Design review: a nanobody against a DUF2267 protein

The target is a DUF2267 domain-containing protein from Aurantimonadaceae, and the sequence used here may be one domain of it.

Target sequence: MSQLTDRVAAAADISPDTANQAIGHILAFMREEGDNQAVGEMISKTPGAQDSIAAAGDPSFNGGGIMALGGKLMGLGLDMGQMRTIAVEMVAEAKAAVGEETVDRAISSVPGLAQFV

The site is a largely helical, methionine-rich surface, bordered by a glycine-rich loop and a loop near the C-terminus. The binder is a 124-residue nanobody, numbered sequentially rather than by an antibody scheme.

Starting design: QVQLQESGGGLVQAGESLRLSCAASGGISSLSDMGWFRQAPGKEREFVASIELRRGIIYAMDFVKGRFTISRDNSKNTLYLQMNSLKPEDTAVYYCAALELRISGTDIILQFYWGQGTQVTVSS

The two are predicted to dock like this:
């Protein structure tokens, strides 16, 4: 069980398994849509990140974009507040692992997220 | 408060077409994306297609590519889904959805808005 998974599960008040699924879907989405180098560095250097992607079943969004990701997360039983909390904790943990600049590049490289930095 | 109203559903034969409409009102200037989901009986709601409102980039699932076309009328704040070559497996309630997403440092605004849905039934 990674620090990221434990942190997310506690903050969002969800099971560790649900947290793993959510984290894995979000990271797989970013890897599919974002810059291979920035997102890849974030995934490789954030402890537990690759395990969470595997736990989610290495999902594909088939070009569906951010709203497809939202649909999959709601399918896990998550509400909007839980999704927001998960995202906040993931960003914080990733910044601690690889620094703010790398995380900002990774987020900016994902088209559905880029307009907000 | 953003409000979404779908229309255009109905009963059609396999191979026919329908056009769904979604009228958006309220605080729509904060929206980042609009799109369509569907939910078949006994199944989970699934993503169909969407448009990123600022750049006009279209996203669509592979299972509808070539058959469904998403578009919008900027002047009317209306989203459309043109559904061609309909199949019985397209039978579902179709929901208009809108996303408000903003990331500023660690501050994240995230809200999904939903219409009430419109039934599409495709008979074999």

At the start, the binder's framework, CDR1 and CDR2 gather around target Met67, while CDR3 reaches across to target Met80, Met83 and Val88. None of these binders has been made or assayed, and all structures and binding effects are computed. Each variant is compared with its parent, the best design up to that point.

Variant 1. S50T likely disfavors complex formation, and by a large margin. Ser50 in CDR2 packs against target Met67. Threonine keeps that contact and adds target Gly64, while the surroundings shift: binder Tyr59, for example, trades target Gly65 for Asn62. The extra methyl group may crowd a close fit, so an added contact need not be a gain. Ser50 stays.

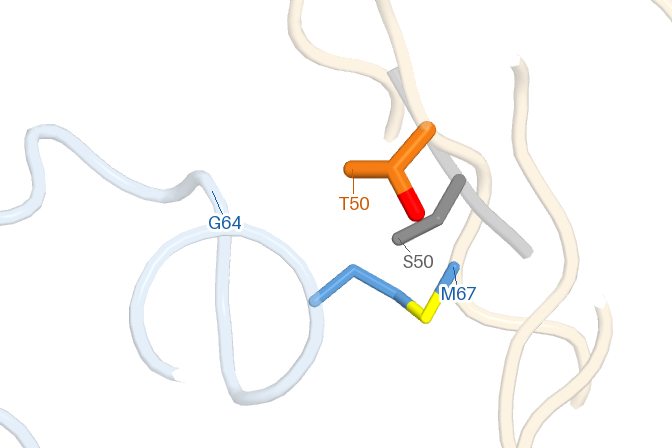
S50T beside target Gly64 and Met67, with the old side chain in gray, the new one in orange and target residues in blue. In every panel, a dashed line is a polar contact in that particular model; only those that persist from model to model count as bonds in the text.

Variant 2. With D33F and L110I, the parent is predicted to be outperformed. Asp33 in CDR1 touches only target Met67, whereas phenylalanine spreads over target Ile66, Met67, Gly112 and Phe116. In CDR3, Ile110 keeps target Met83 but loses the packing and backbone hydrogen bond that leucine makes with Arg84. Binder Leu101 also leaves target Phe116. Replacing a charge with a ring on a nonpolar patch is a plausible source of the gain, though the mutations are not tested separately. Both are carried forward.

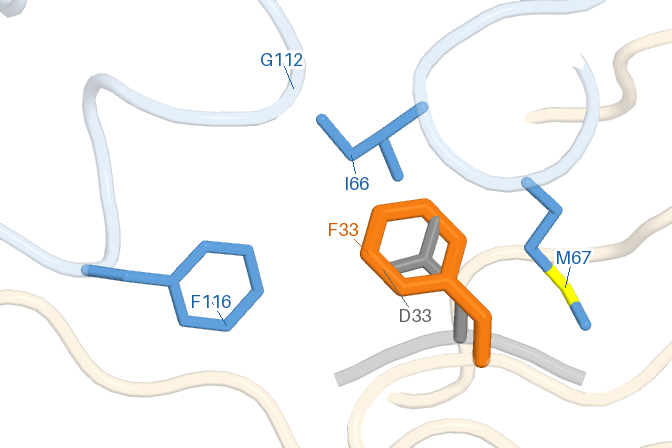
D33F with target Ile66, Met67, Gly112 and Phe116.

Variant 3. For the R55Y and L101S variant, binding probably deteriorates. Arg55 in CDR2 only grazes target Pro111 and Gln115, and tyrosine finds no lasting contact. Leu101 in CDR3 packs against target Ile66 and Leu113, which serine exchanges for a hydrogen bond to the backbone of target Gly112. Binder Arg102 picks up target Phe116, but Ile110 loses target Met83. The polar bond may be poor compensation for the lost packing, although either mutation could contribute. Neither is kept.

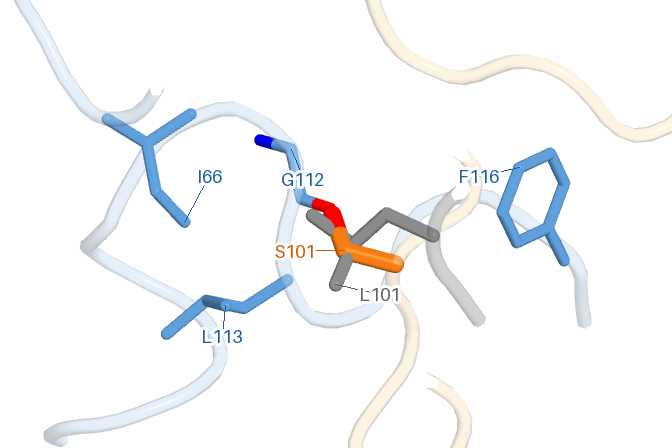
L101S with target Ile66, Gly112, Leu113 and Phe116.

Variant 4. The predicted effect of G35T on binding is strongly unfavorable. Gly35 in CDR1 lies just within reach of target Met67. Threonine packs against that methionine, and binder Leu101 regains target Phe116, so the contacts alone do not explain the loss. The missing side chain of glycine may leave room that the methionine needs. The parent stands.

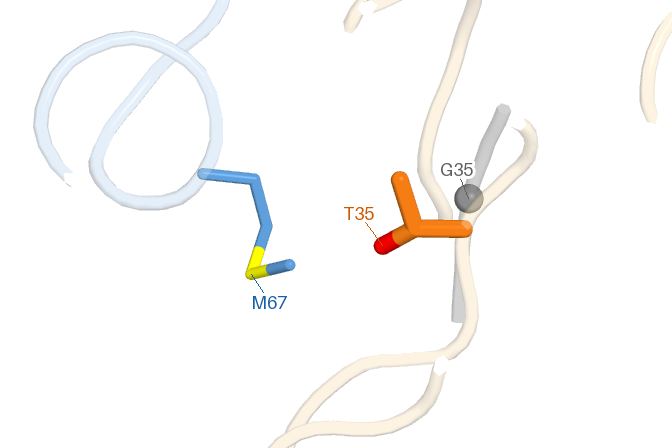
G35T beside target Met67.

Variant 5. Per the model, M34V with Q111N moves binding neither up nor down to any clear degree. Position 34 in CDR1 brushes target Met67 before and after, as position 111 in CDR3 does target Met80. Binder Ser32 loses target Phe116 without evident cost. These marginal positions appear to tolerate shorter side chains of similar character, but the pair is not adopted.

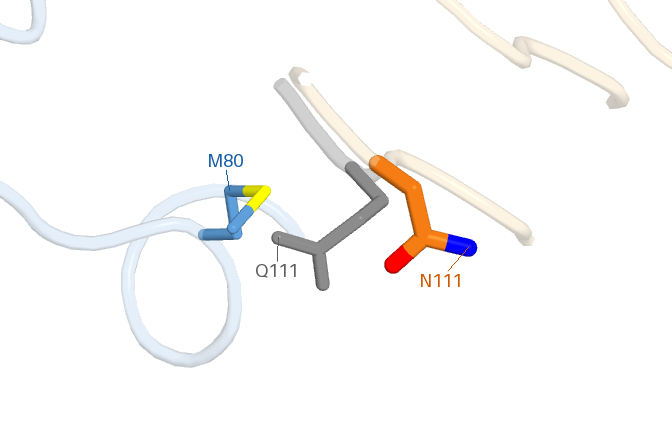
Q111N beside target Met80.

Variant 6. S50V likely works heavily against complex formation. Where Ser50 rests on target Met67, valine leaves the model unable to place the binder with confidence, so no new contacts can be read. Threonine and valine both branch at the beta carbon, and both fare badly whether or not a hydroxyl is present. That suggests a shortage of space, and serine is retained.

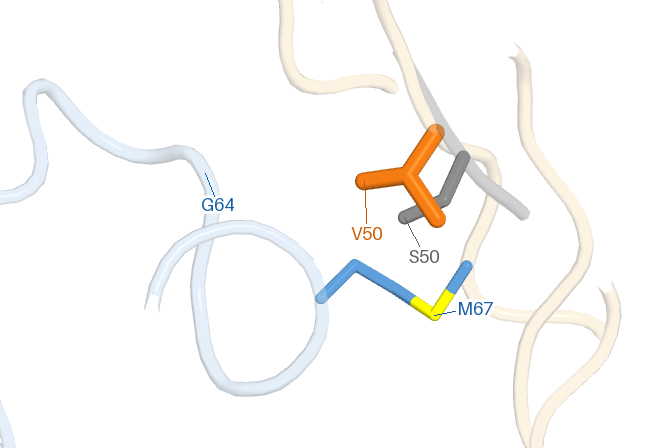
S50V with target Gly64 and Met67.

Variant 7. If Y59E is made, the parent is expected to remain the better binder. Tyr59 in CDR2 lies against target Gly64 and Gly65, and glutamate touches the same pair. The contacts therefore give no explanation. A negative charge may be unwelcome beside this loop's backbone carbonyls, and glutamate offers less flat surface than a ring. The mutation is dropped.

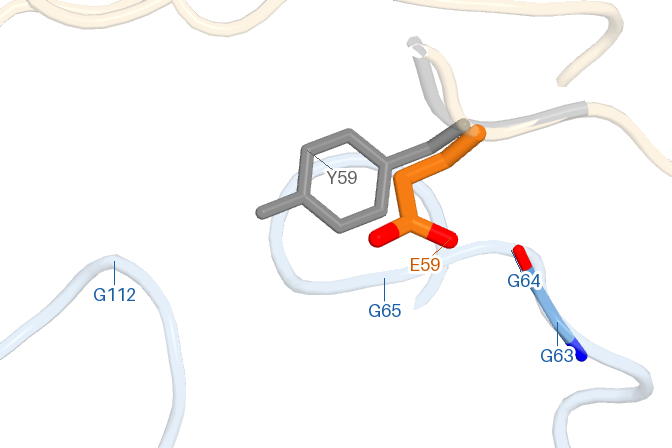
Y59E with target Gly63, Gly64, Gly65 and Gly112.

Variant 8. For the F33I and R55L variant, binding probably weakens. Ile33 holds target Ile66 and Met67 but falls short of Gly112 and Phe116, which the ring reaches. Leu55 loses arginine's faint contacts with target Pro111 and Gln115. Binder Arg54 gains a hydrogen bond to target Gln115 and Leu101 gains target Phe116, while framework Phe37 loses target Gly71. The result fits a need for aromatic reach at position 33, but a cost from replacing Arg55 cannot be excluded. The parent is unchanged.

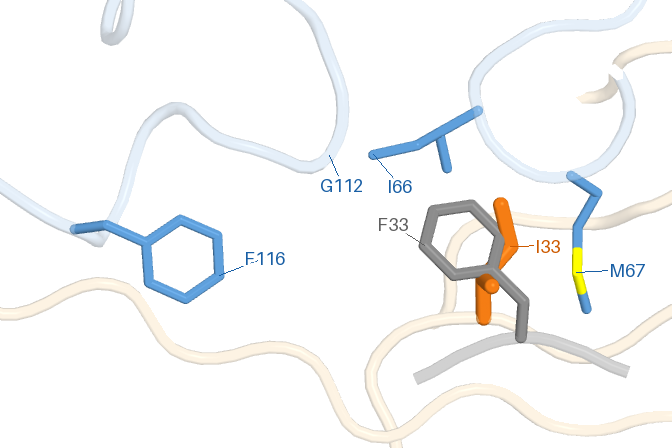
F33I with target Ile66, Met67, Gly112 and Phe116.

Variant 9. The computed effect of L101Y with I110A is highly unfavorable. Tyr101 packs on target Phe116 in place of leucine's partners, Ile66 and Leu113. Ala110 gives up target Met83 and merely skims Met80, and binder Ile103 loses target Leu113. CDR3 thus sheds nonpolar packing in two places, plausibly because one side chain is too bulky and the other too short. Their shares of the loss are unknown, and both are discarded.

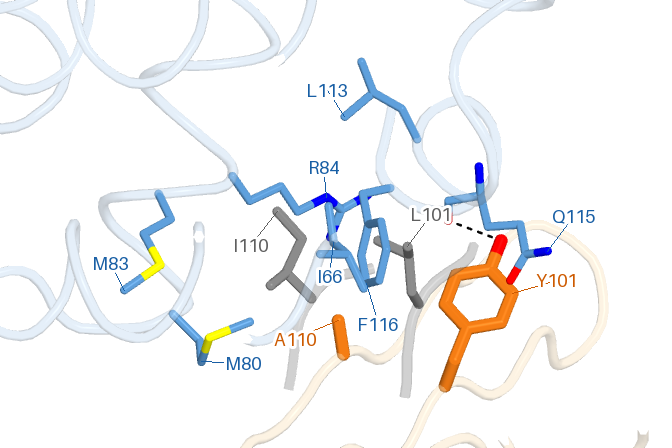
L101Y and I110A with target Ile66, Met80, Met83, Arg84, Leu113, Gln115 and Phe116.

Variant 10. In the model, binding after S30G stays about level with the parent. This CDR1 position makes no stable contact with the target as either serine or glycine, so removing the side chain presumably takes nothing from the interface. The parent keeps Ser30.

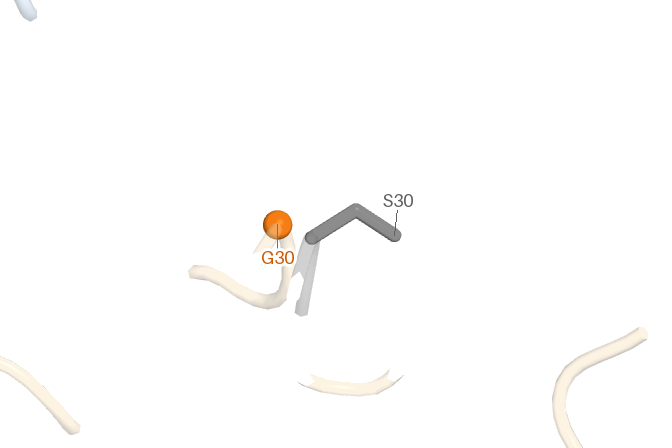
S30G, with no target residue close enough to be drawn.

Variant 11. Y59N with D107W likely disfavors complex formation. Asn59 keeps tyrosine's contacts with target Gly64 and Gly65, and adds packing on Gly63 and a hydrogen bond to its backbone. Position 107 in CDR3 has no persistent target contact as aspartate or tryptophan, and binder Leu101 gains target Phe116. These contacts do not account for the decline, which could come from the smaller side chain at 59 or an indirect effect on CDR3. Neither mutation goes forward.

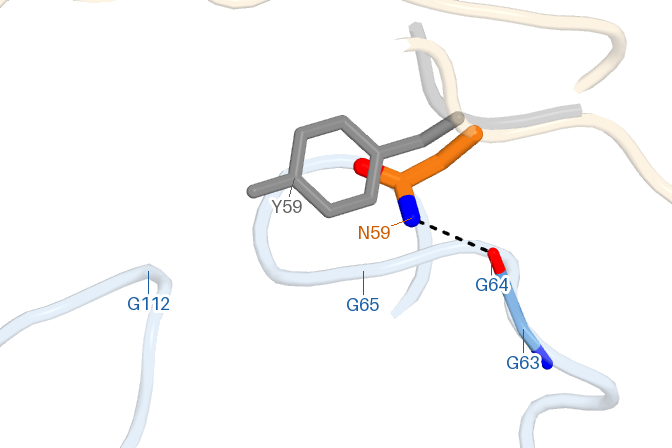
Y59N with target Gly63, Gly64, Gly65 and Gly112.

Variant 12. With Y59F, the parent is predicted to be roughly matched. Phenylalanine preserves the packing on target Gly64 and Gly65 and also touches Pro111. The tyrosine hydroxyl therefore seems dispensable, with the ring supplying the useful contact. Tyr59 remains in the parent.

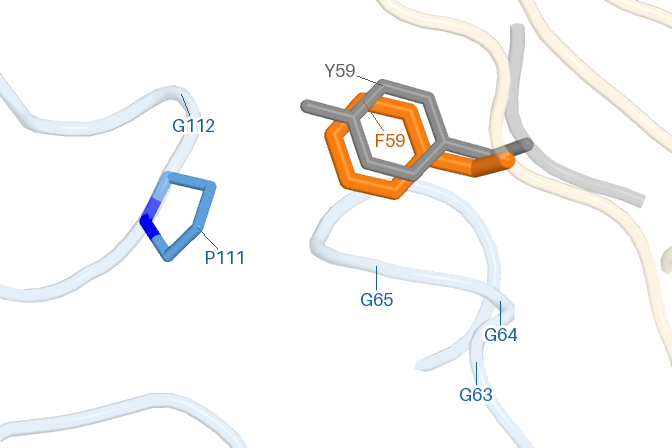
Y59F with target Gly63, Gly64, Gly65, Pro111 and Gly112.

Variant 13. For the F112W variant, binding probably improves. Phe112 in CDR3 packs on target Met67, Gly70, Met74 and Met80. Tryptophan keeps the first three, and neighboring binder Gln111 takes over target Met80, while binder Ser32 loses target Phe116. The broader indole may better fill the hollow that target Gly70 leaves between flexible methionines, even though it touches fewer residues. This variant becomes the parent.

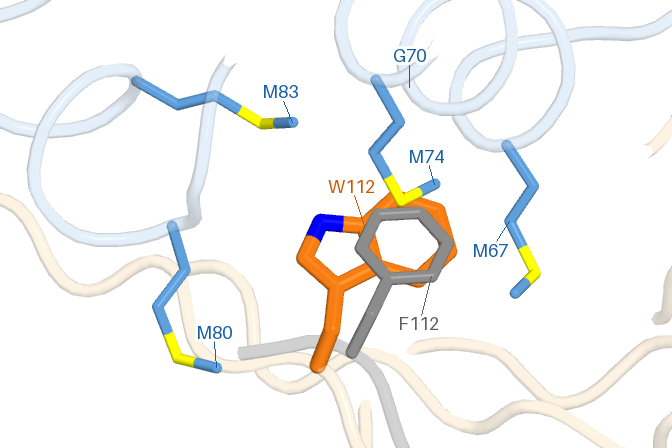
F112W with target Met67, Gly70, Met74, Met80 and Met83.

Variant 14. The modelled effect of I110Q on binding is unfavorable. In the current parent, Ile110 packs on target Met83 and Arg84, and glutamine replaces this with a hydrogen bond to the backbone of target Met80. Farther along CDR3, Leu101 loses target Ile66 and Leu113, and Ile103 loses target Ile107. Binder Ser32, Phe33 and Glu52 gain target Phe116, apparently without making up the difference. A nonpolar residue at 110 may help seat the whole loop, and isoleucine stays.

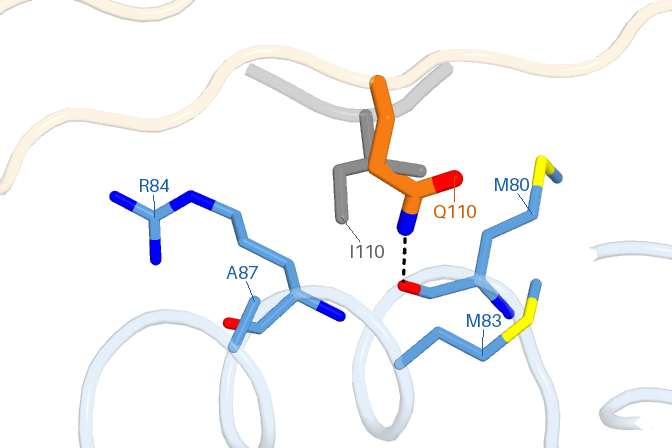
I110Q with target Met80, Met83, Arg84 and Ala87.

Variant 15. Per the model, Y59R moves binding upward from the parent. Arginine keeps tyrosine's packing on target Gly64 and Gly65, donates a hydrogen bond to the backbone of target Gly63 and forms a salt bridge with target Glu33. That acidic partner may also explain why glutamate fares poorly here. Since the asparagine variant bonds to target Gly63 without an overall gain, charge and reach are the likelier advantages. Y59R is carried forward.

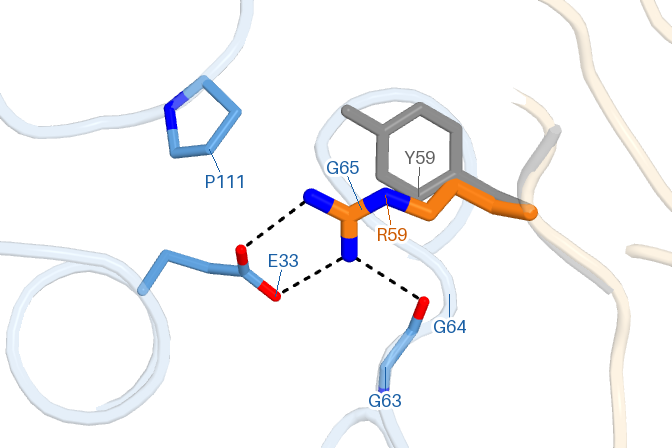
Y59R with target Glu33, Gly63, Gly64, Gly65 and Pro111.

Variant 16. G105V likely leaves complex formation essentially unaffected. Gly105 in CDR3 only just reaches target Lys95, while valine packs on target Glu100, Val103 and Asp104. Binder Ile103 also gains a backbone-to-backbone hydrogen bond with target Leu113. The extra contacts bring no clear benefit, perhaps because a nonpolar side chain gains little on this partly acidic edge. The mutation is not adopted.

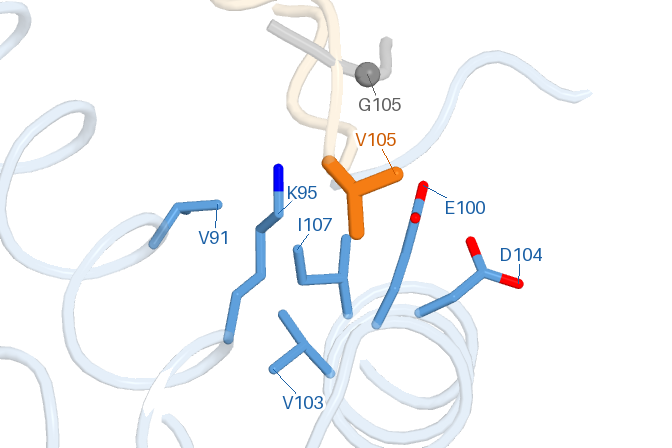
G105V with target Val91, Lys95, Glu100, Val103, Asp104 and Ile107.

Variant 17. If G35T is made in the parent that now carries Trp112 and Arg59, that parent is expected to be by far the better binder. Threonine again turns glycine's glancing contact with target Met67 into direct packing. The same result in two backgrounds supports the inference that this space needs to stay open. Gly35 is retained.

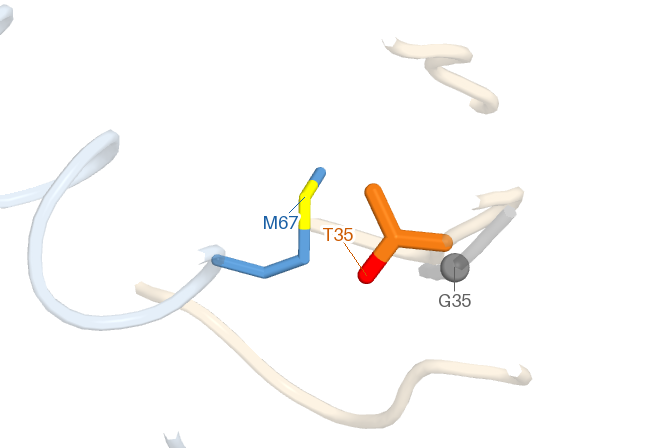
G35T in the later parent, beside target Met67.

The best design overall is variant 15, which carries D33F, Y59R, L110I and F112W. It is predicted to bind far better than the starting design, and its interface is modelled with confidence.

Final design: QVQLQESGGGLVQAGESLRLSCAASGGISSLSFMGWFRQAPGKEREFVASIELRRGIIRAMDFVKGRFTISRDNSKNTLYLQMNSLKPEDTAVYYCAALELRISGTDIIIQWYWGQGTQVTVSS

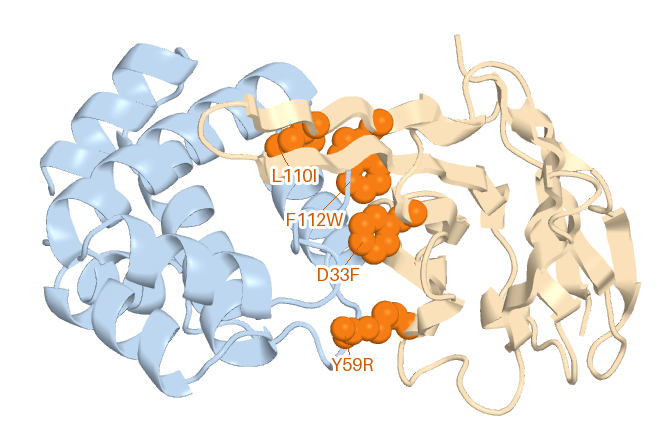
The whole final complex, with the target in pale blue, the binder in pale orange and the side chains that differ from the start as orange spheres.

The predictions favor a binder that encloses target Met67 without crowding it. Binder Phe33, Phe37, Phe47, Leu99 and Trp112 form the enclosure, with small residues at Gly35 and Ser50. Tryptophan is preferred to phenylalanine at 112, where it joins framework Trp114 against target Met74. An aromatic ring also appears to suit position 33, though that evidence comes from paired mutations. Of these positions, 37, 47, 99 and 114 are never varied, so their roles rest on contacts alone.

Along CDR3, the predictions favor medium-sized aliphatic side chains: Leu101 against target Ile66 and Leu113, and Ile110 against target Met83 and Arg84, with the unvaried Ile108 extending the patch to target Ala87 and Val88. At position 59 they favor a long, positive side chain that lies along the glycine-rich loop and reaches target Glu33. They argue against threonine at 35, beta-branched residues at 50, negative charge at 59, and trading CDR3's nonpolar packing for isolated hydrogen bonds. The changes tried at 30, 34, 105 and 111 make little predicted difference.